# A minibinder against a Hymenobacter carbohydrate binding domain-containing protein

Target sequence: MKNLLLPLAAVATLCLAGCGGKTEKDPNTLVETDFETLAGWIPEPQSGTLTTEKAHSGRYAIKVDGNHDYSLTYKVPMGELHDTRVKKIKVSAWTFVSAADAQAALVAAVGNPADPNKPLLWDATDLNHSHTPGKWVEINKVLTVPATASPASTLGVYMWRTGGTKPVYLDDLKVTIAE

Starting binder sequence: QESSYGPYSESEQKLARGYRKLGKIRLEMIKAVLASGLSKEEKAEKIKEVMAFYLEMAEIIKKAYQ

Predicted structure:
Amino acid sequence: MKNLLLPLAAVATLCLAGCGGKTEKDPNTLVETDFETLAGWIPEPQSGTLTTEKAHSGRYAIKVDGNHDYSLTYKVPMGELHDTRVKKIKVSAWTFVSAADAQAALVAAVGNPADPNKPLLWDATDLNHSHTPGKWVEINKVLTVPATASPASTLGVYMWRTGGTKPVYLDDLKVTIAE
Amino acid sequence: QESSYGPYSESEQKLARGYRKLGKIRLEMIKAVLASGLSKEEKAEKIKEVMAFYLEMAEIIKKAYQ
């Protein structure tokens, strides 16, 4: 039986067109998106997390809220992003915590093509503990990619609601090689 | 107990090249759809077709190098 959730992850992969349409690709940039090219063709239910309620750049950002525990996921094979093994990545984004009790994490994961239930890396960055509500704040985190990652290992990035019901927004996601 | 971050093996290099070519093809197909005179709804349907093609080809590429 086919798992319908995979098409949604691949839709996120197609959104990398925003990275390619803006500037010539920096060889150290793996992912760069402002989410603007997604509008109008993201299927339900993930389309509910692409929003115009708040944006850091342009008109669109992604969110989590009381109706959406997980945002739209970027997910792409590592081999599509770079020709050699990547040891460290820097994940950055602009985030907006709309209320003091809104709680979310930015998740970065490196998948295991042999077992989708056992990622090689799963890291969650708490968005609400270092933020002032009501303003855009840039976050950064350096992660080590396991040496066991292959070109078929996917890089996935998404938000996860960990508490509250008020929205947390994320825009201008970027993943770069850090080492 | 040192981890190895050496180059991809020859089969892994072929896999990565396949993914990169496919990713470039997907990007160019999406750019062409977006630049077309199609309606917004028609663009959305064409992009879904590009996505389905991409997923199928990515799976074929992965299987070729197992």

The target was a carbohydrate binding domain-containing protein from Hymenobacter. The 66-residue binder laid its opening loop along target residues Asp83 to Lys87, its first helix across target Glu80 and Pro151, and its second helix toward target Trp41. All structures and outcomes here were predicted by models, and none was checked by experiment.

## The two helices and their target partners

The first trial put lysine in place of binder Tyr8, proline in place of Glu12, tyrosine in place of Arg26 and asparagine in place of Lys31. Tyr8 had rested on target Asp83 to Arg85 and Pro151, Glu12 and Arg26 had formed salt bridges with target Arg85 and Glu80, and Lys31 had been free. With these swaps, the complex was predicted to weaken greatly. No reliable pose emerged. Lost charge pairs and a helix-disrupting proline were plausible, inseparable causes.

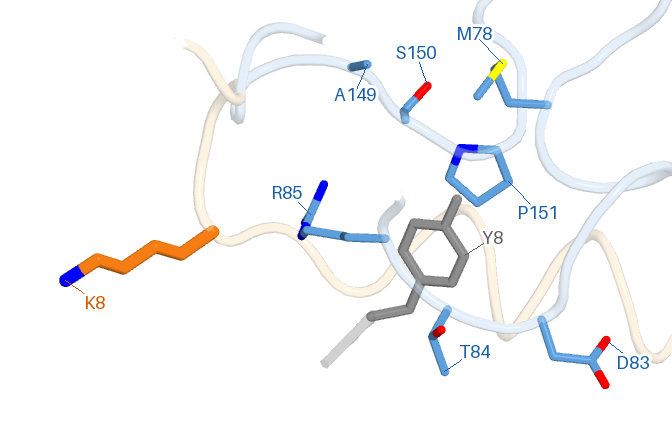
Lysine (new, orange) in place of Tyr8 (old, gray), overlaid on the earlier pose near target Asp83, Arg85 and Pro151 (blue). Dashes in these pictures mark polar contacts in a single prediction; a bond that most other predictions lack is treated as absent in the text.

Threonine in place of binder Glu12 came next, with isoleucine in place of Met51, which had leaned on target Leu14. Against the starting design, the prediction was worse. Thr12 kept contact with target Pro151 but had no salt bridge, and Ile51 found no stable partner. Either loss could have mattered.

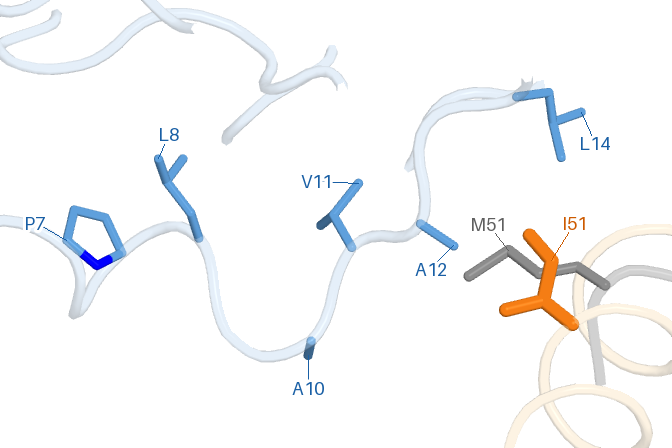
Isoleucine in place of Met51, near target Val11 and Leu14.

Tyrosine in place of binder Ala44, which had sat against target Trp41, left the predicted hold tighter and was carried forward. The binder shifted, with Tyr44 meeting target Leu38 and Ser47, and binder Ile30 and Lys48 reaching target Ala39 and Pro43. The larger ring probably covered surface beyond alanine's reach.

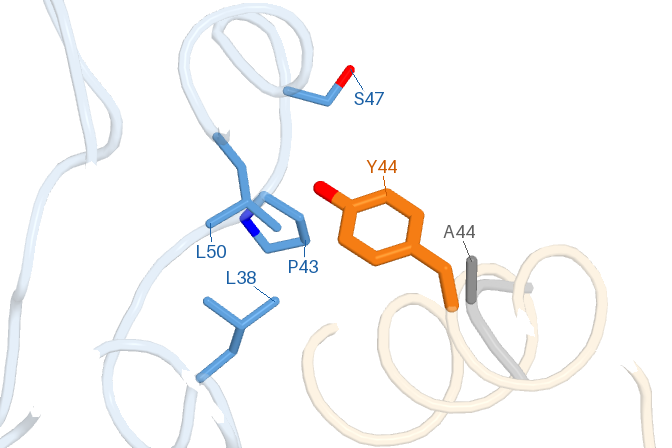
Tyrosine in place of Ala44, near target Leu38, Pro43 and Ser47.

Asparagine in place of that Tyr44 was paired with arginine in place of binder Ala16, which had nestled against target Gly79 and Pro151. The modelled complex weakened sharply relative to the best design so far. Arg16 gained a salt bridge to target Asp83, but Asn44 lost contact and the pose moved. Removing the ring, or crowding alanine's small space, may have outweighed the new bridge.

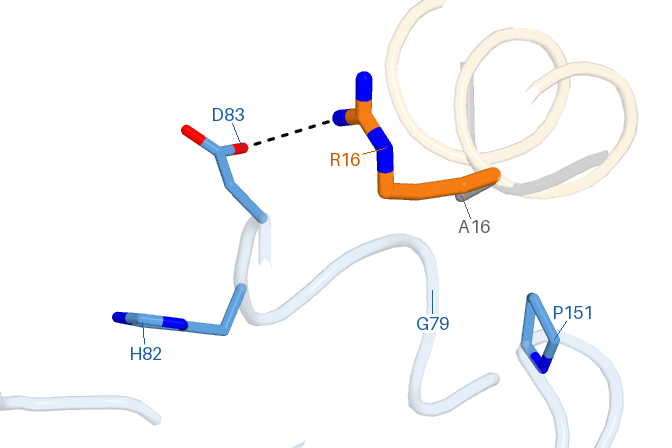
Arginine in place of Ala16, near target Gly79, Asp83 and Pro151.

## The binder's loop and the target's Arg85 patch

The next trial placed isoleucine at binder Ser4, which had grazed target Arg85 and Ala147, and methionine at Leu15, which had lain on target Pro151. It was predicted to be better and became the best design so far. In a shifted pose, Met15 reached both target Pro151 and Ala152, while Ile4 brushed a wider stretch including target Val86 and Ile177. Extra nonpolar coverage from either swap may have helped.

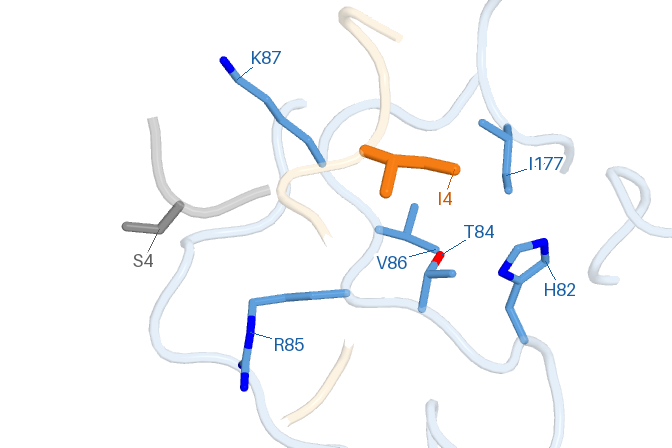
Isoleucine in place of Ser4, near target Thr84, Val86 and Ile177.

Four binder swaps followed: aspartate in place of Glu2, phenylalanine in place of Tyr5, tyrosine in place of Arg26 and arginine in place of Glu41. Glu2 had skimmed target Lys87, Tyr5 had hydrogen-bonded to the backbone of target Val145 and Ala147, Arg26 had paired with target Glu80, and Glu41 had been free. Together they loosened the predicted hold. Phe5 kept its packing but lacked the hydroxyl for those bonds, and Tyr26 lost the salt bridge, giving two likely causes.

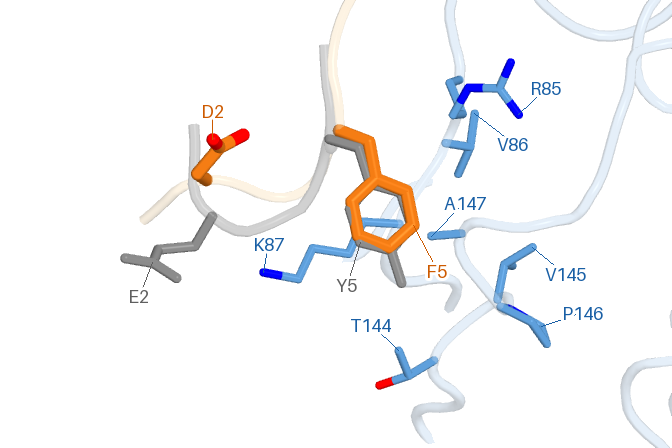
Phenylalanine in place of Tyr5 and aspartate in place of Glu2, near target Lys87, Val145 and Ala147.

Alanine in place of binder Ser3, which had hydrogen-bonded to the backbone of target Lys87, Lys88 and Ala178, accompanied methionine in place of Glu12, the partner of target Arg85. Owing to this pair, the complex was expected to weaken. Ala3 lost its contacts, and Met12 retained only target Pro151. Nonpolar side chains apparently could not replace these polar links.

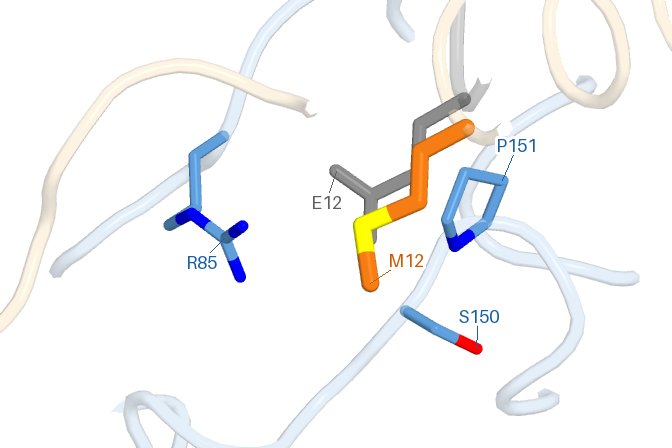
Methionine in place of Glu12, near target Arg85 and Pro151.

Phenylalanine in place of binder Tyr5 was then combined with arginine in place of Tyr8. Both tyrosines had lain against the target segment around Arg85. The prediction was far worse than for the best design so far. Arg8 hydrogen-bonded to the backbone of target His82 to Thr84 but no longer packed on Arg85, and Phe5 lost its hydrogen bonds. The loop may have needed both tyrosines to seat properly.

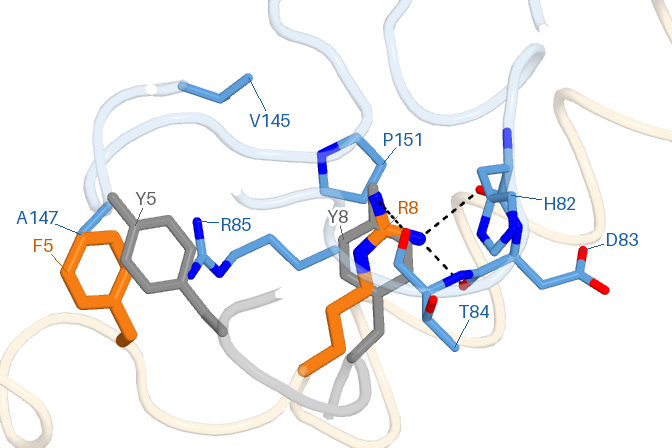
Arginine in place of Tyr8 and phenylalanine in place of Tyr5, near target Asp83, Arg85 and Ala147.

## The first helix, along target Pro151 and Glu80

Valine in place of binder Ile25, which had no lasting target contact, left the predicted hold about as it was. Val25 made none either, so trimming one carbon probably mattered little. The swap was not kept.

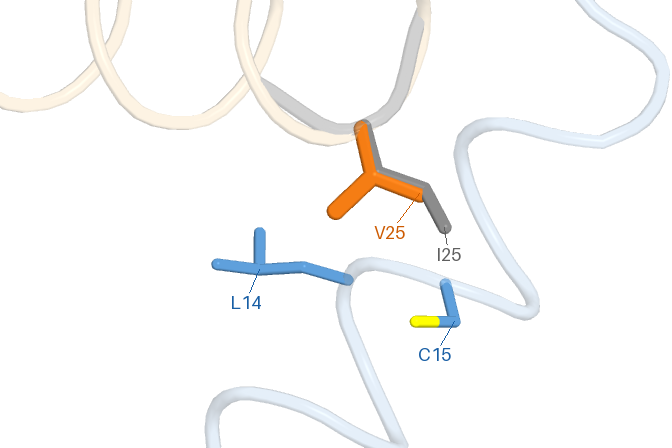
Valine in place of Ile25, near target Leu14 and Cys15.

Another trial put glutamine in place of binder Glu2, phenylalanine in place of Glu12, methionine in place of Leu27 and isoleucine in place of Lys43. Of these, only Glu12 had been firmly engaged, with target Arg85 and Pro151. The computed complex weakened greatly. Phe12 lay on target Ser150 and Pro151, while the other three made glancing contact at most. The missing salt bridge was again a likely contributor.

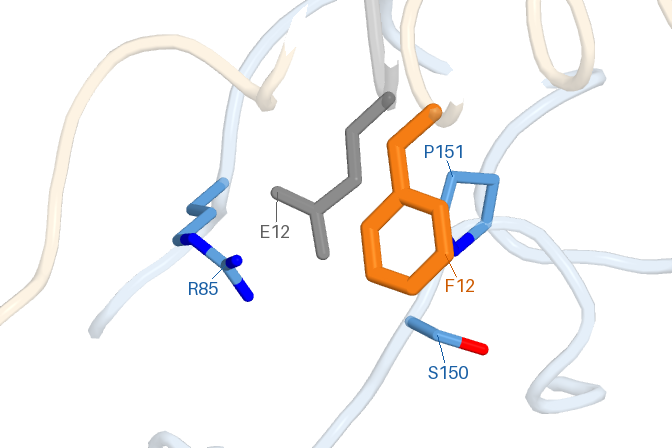
Phenylalanine in place of Glu12, near target Arg85, Ser150 and Pro151.

Methionine in place of binder Arg26, the partner of target Glu80, was tried alone. Compared with the best design so far, it was predicted to be far worse. Met26 held no stable contact and the binder moved. This isolated swap suggested that the charge pair helped anchor the helix.

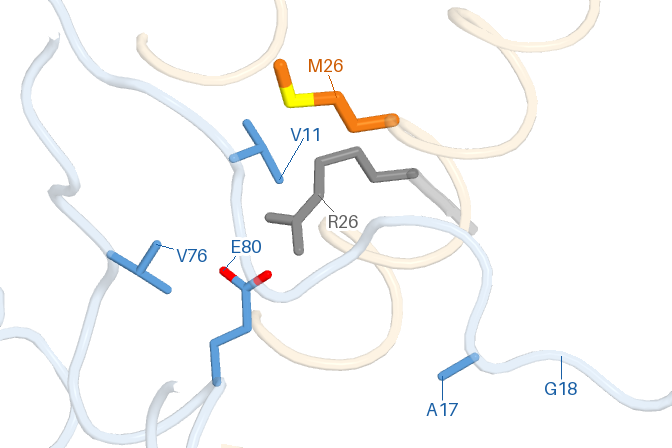
Methionine in place of Arg26, near target Val76 and Glu80.

Phenylalanine in place of binder Met15, which had covered target Pro151 and Ala152, came with aspartate in place of Leu34, previously free. The two left the modelled hold looser. Phe15 lost contact, Asp34 merely grazed target Thr37, and binder Tyr44 and Lys62 lost packing as the pose changed. A rigid ring may have fitted less well than flexible methionine.

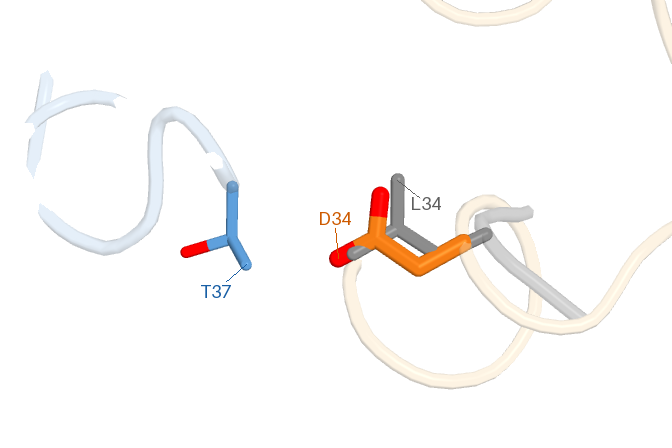
Aspartate in place of Leu34, near target Thr37.

## The second helix and the target's loops

The next binder swaps were leucine in place of Lys31, lysine in place of Leu34, tryptophan in place of Ile47 and glutamate in place of Met51. None of the four old residues had a steady partner in the best design so far. The complex was predicted to strengthen, and all four were carried forward. Trp47 packed against target Leu38, Trp41, Pro43 and Leu72 and hydrogen-bonded to the Trp41 backbone. Lys34 bonded to target Thr37 and the Glu36 backbone, Glu51 bonded to the target Gly40 backbone, and Leu31 only brushed Thr37. The group seemed to match both the nonpolar side chains and the exposed backbone of this loop, though no single swap could be credited.

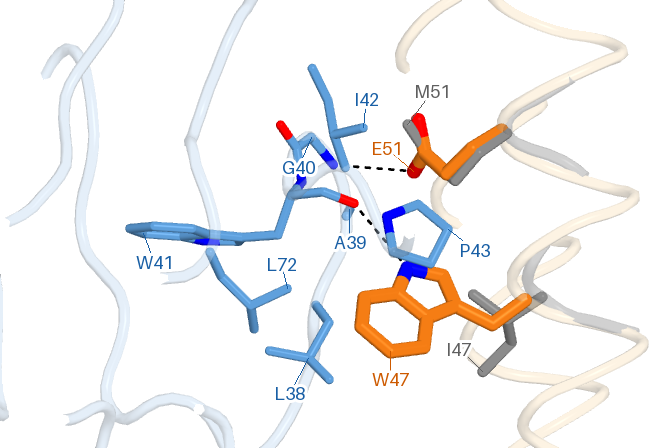
Tryptophan in place of Ile47 and glutamate in place of Met51, near target Leu38, Gly40, Trp41 and Pro43.

Lysine in place of binder Arg26, still paired with target Glu80, was tried with aspartate in place of the unengaged Lys40. The prediction was worse than for the best design so far. Lys26 formed no salt bridge, Asp40 made only faint contact, and binder Glu51 lost its hydrogen bond. Arginine's reach and forked tip may have mattered as well as its charge.

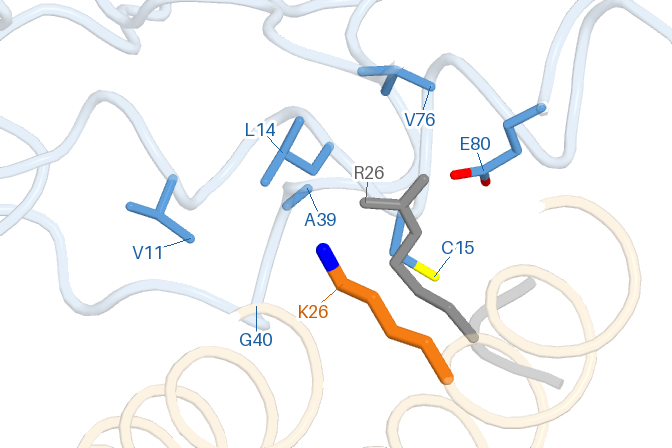
Lysine in place of Arg26, near target Cys15 and Glu80.

Arginine in place of binder Glu12 and glutamate in place of Lys48 reversed two charges that had paired with target Arg85 and Glu44, respectively. The predicted hold became much looser. Arg12 sat close to the like-charged Arg85, Glu48 lost contact, and binder Arg26 and Lys34 lost their bonds in a shifted pose. Repulsion probably unseated the binder.

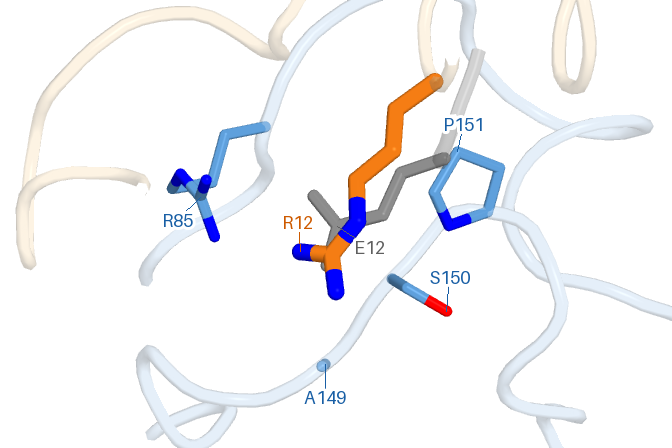
Arginine in place of Glu12, near target Arg85 and Pro151.

Aspartate in place of binder Glu49, which had skimmed target Leu4, was combined with valine in place of Tyr54, which had packed on target Pro77 and hydrogen-bonded to Glu80. The modelled complex stayed about as strong, and the swaps were not kept. Neither new residue held a contact. Tyr54 was either dispensable or offset by new packing elsewhere on target Gly40 and Ile177.

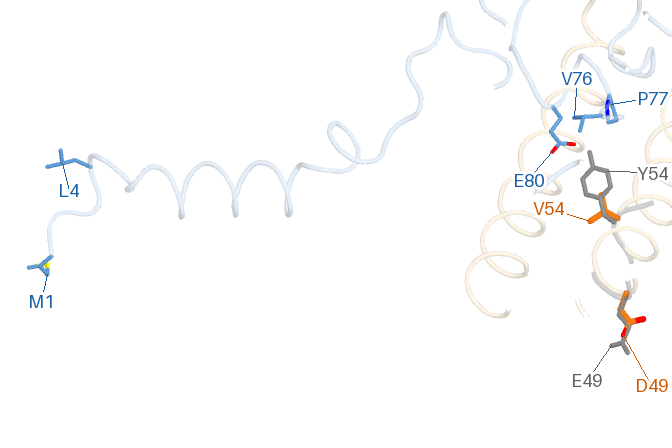
Valine in place of Tyr54 and aspartate in place of Glu49, near target Leu4, Pro77 and Glu80.

## The interface as a whole

The best design overall carried binder Ile4, Met15, Leu31, Lys34, Tyr44, Trp47 and Glu51. It was predicted to be far better than the start, with a confidently modelled interface, although Tyr44 no longer made steady contact.

Final binder sequence: QESIYGPYSESEQKMARGYRKLGKIRLEMILAVKASGLSKEEKYEKWKEVEAFYLEMAEIIKKAYQ

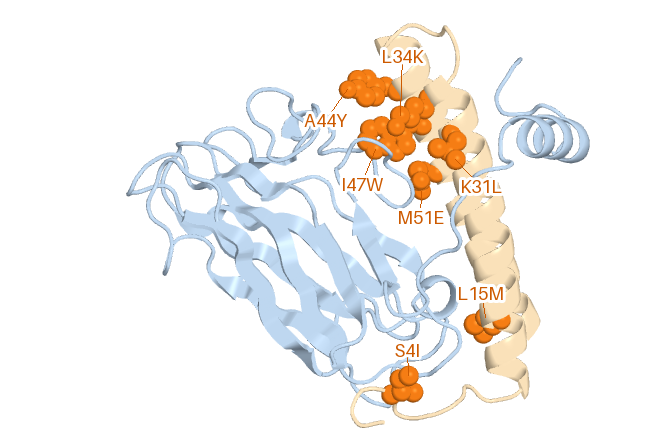
The final complex, with the target pale blue, the binder pale orange and the changed side chains as orange spheres.

The predictions favored arginine at binder position 26, facing target Glu80, and glutamate at 12, facing target Arg85, though only the former was tested alone. In the binder's loop they favored serine at 3 and tyrosine at 5 for backbone hydrogen bonds, and tyrosine at 8 for packing. Over target Pro151 they favored methionine at 15 and a small residue at 16, beside the unvaried Tyr19. Along target Glu36 to Glu44 they favored tryptophan at 47, supported by lysines at 34 and 48 and glutamate at 51. They argued against neutralizing or reversing the salt bridges, substituting lysine for Arg26, or removing the Tyr5 hydroxyl.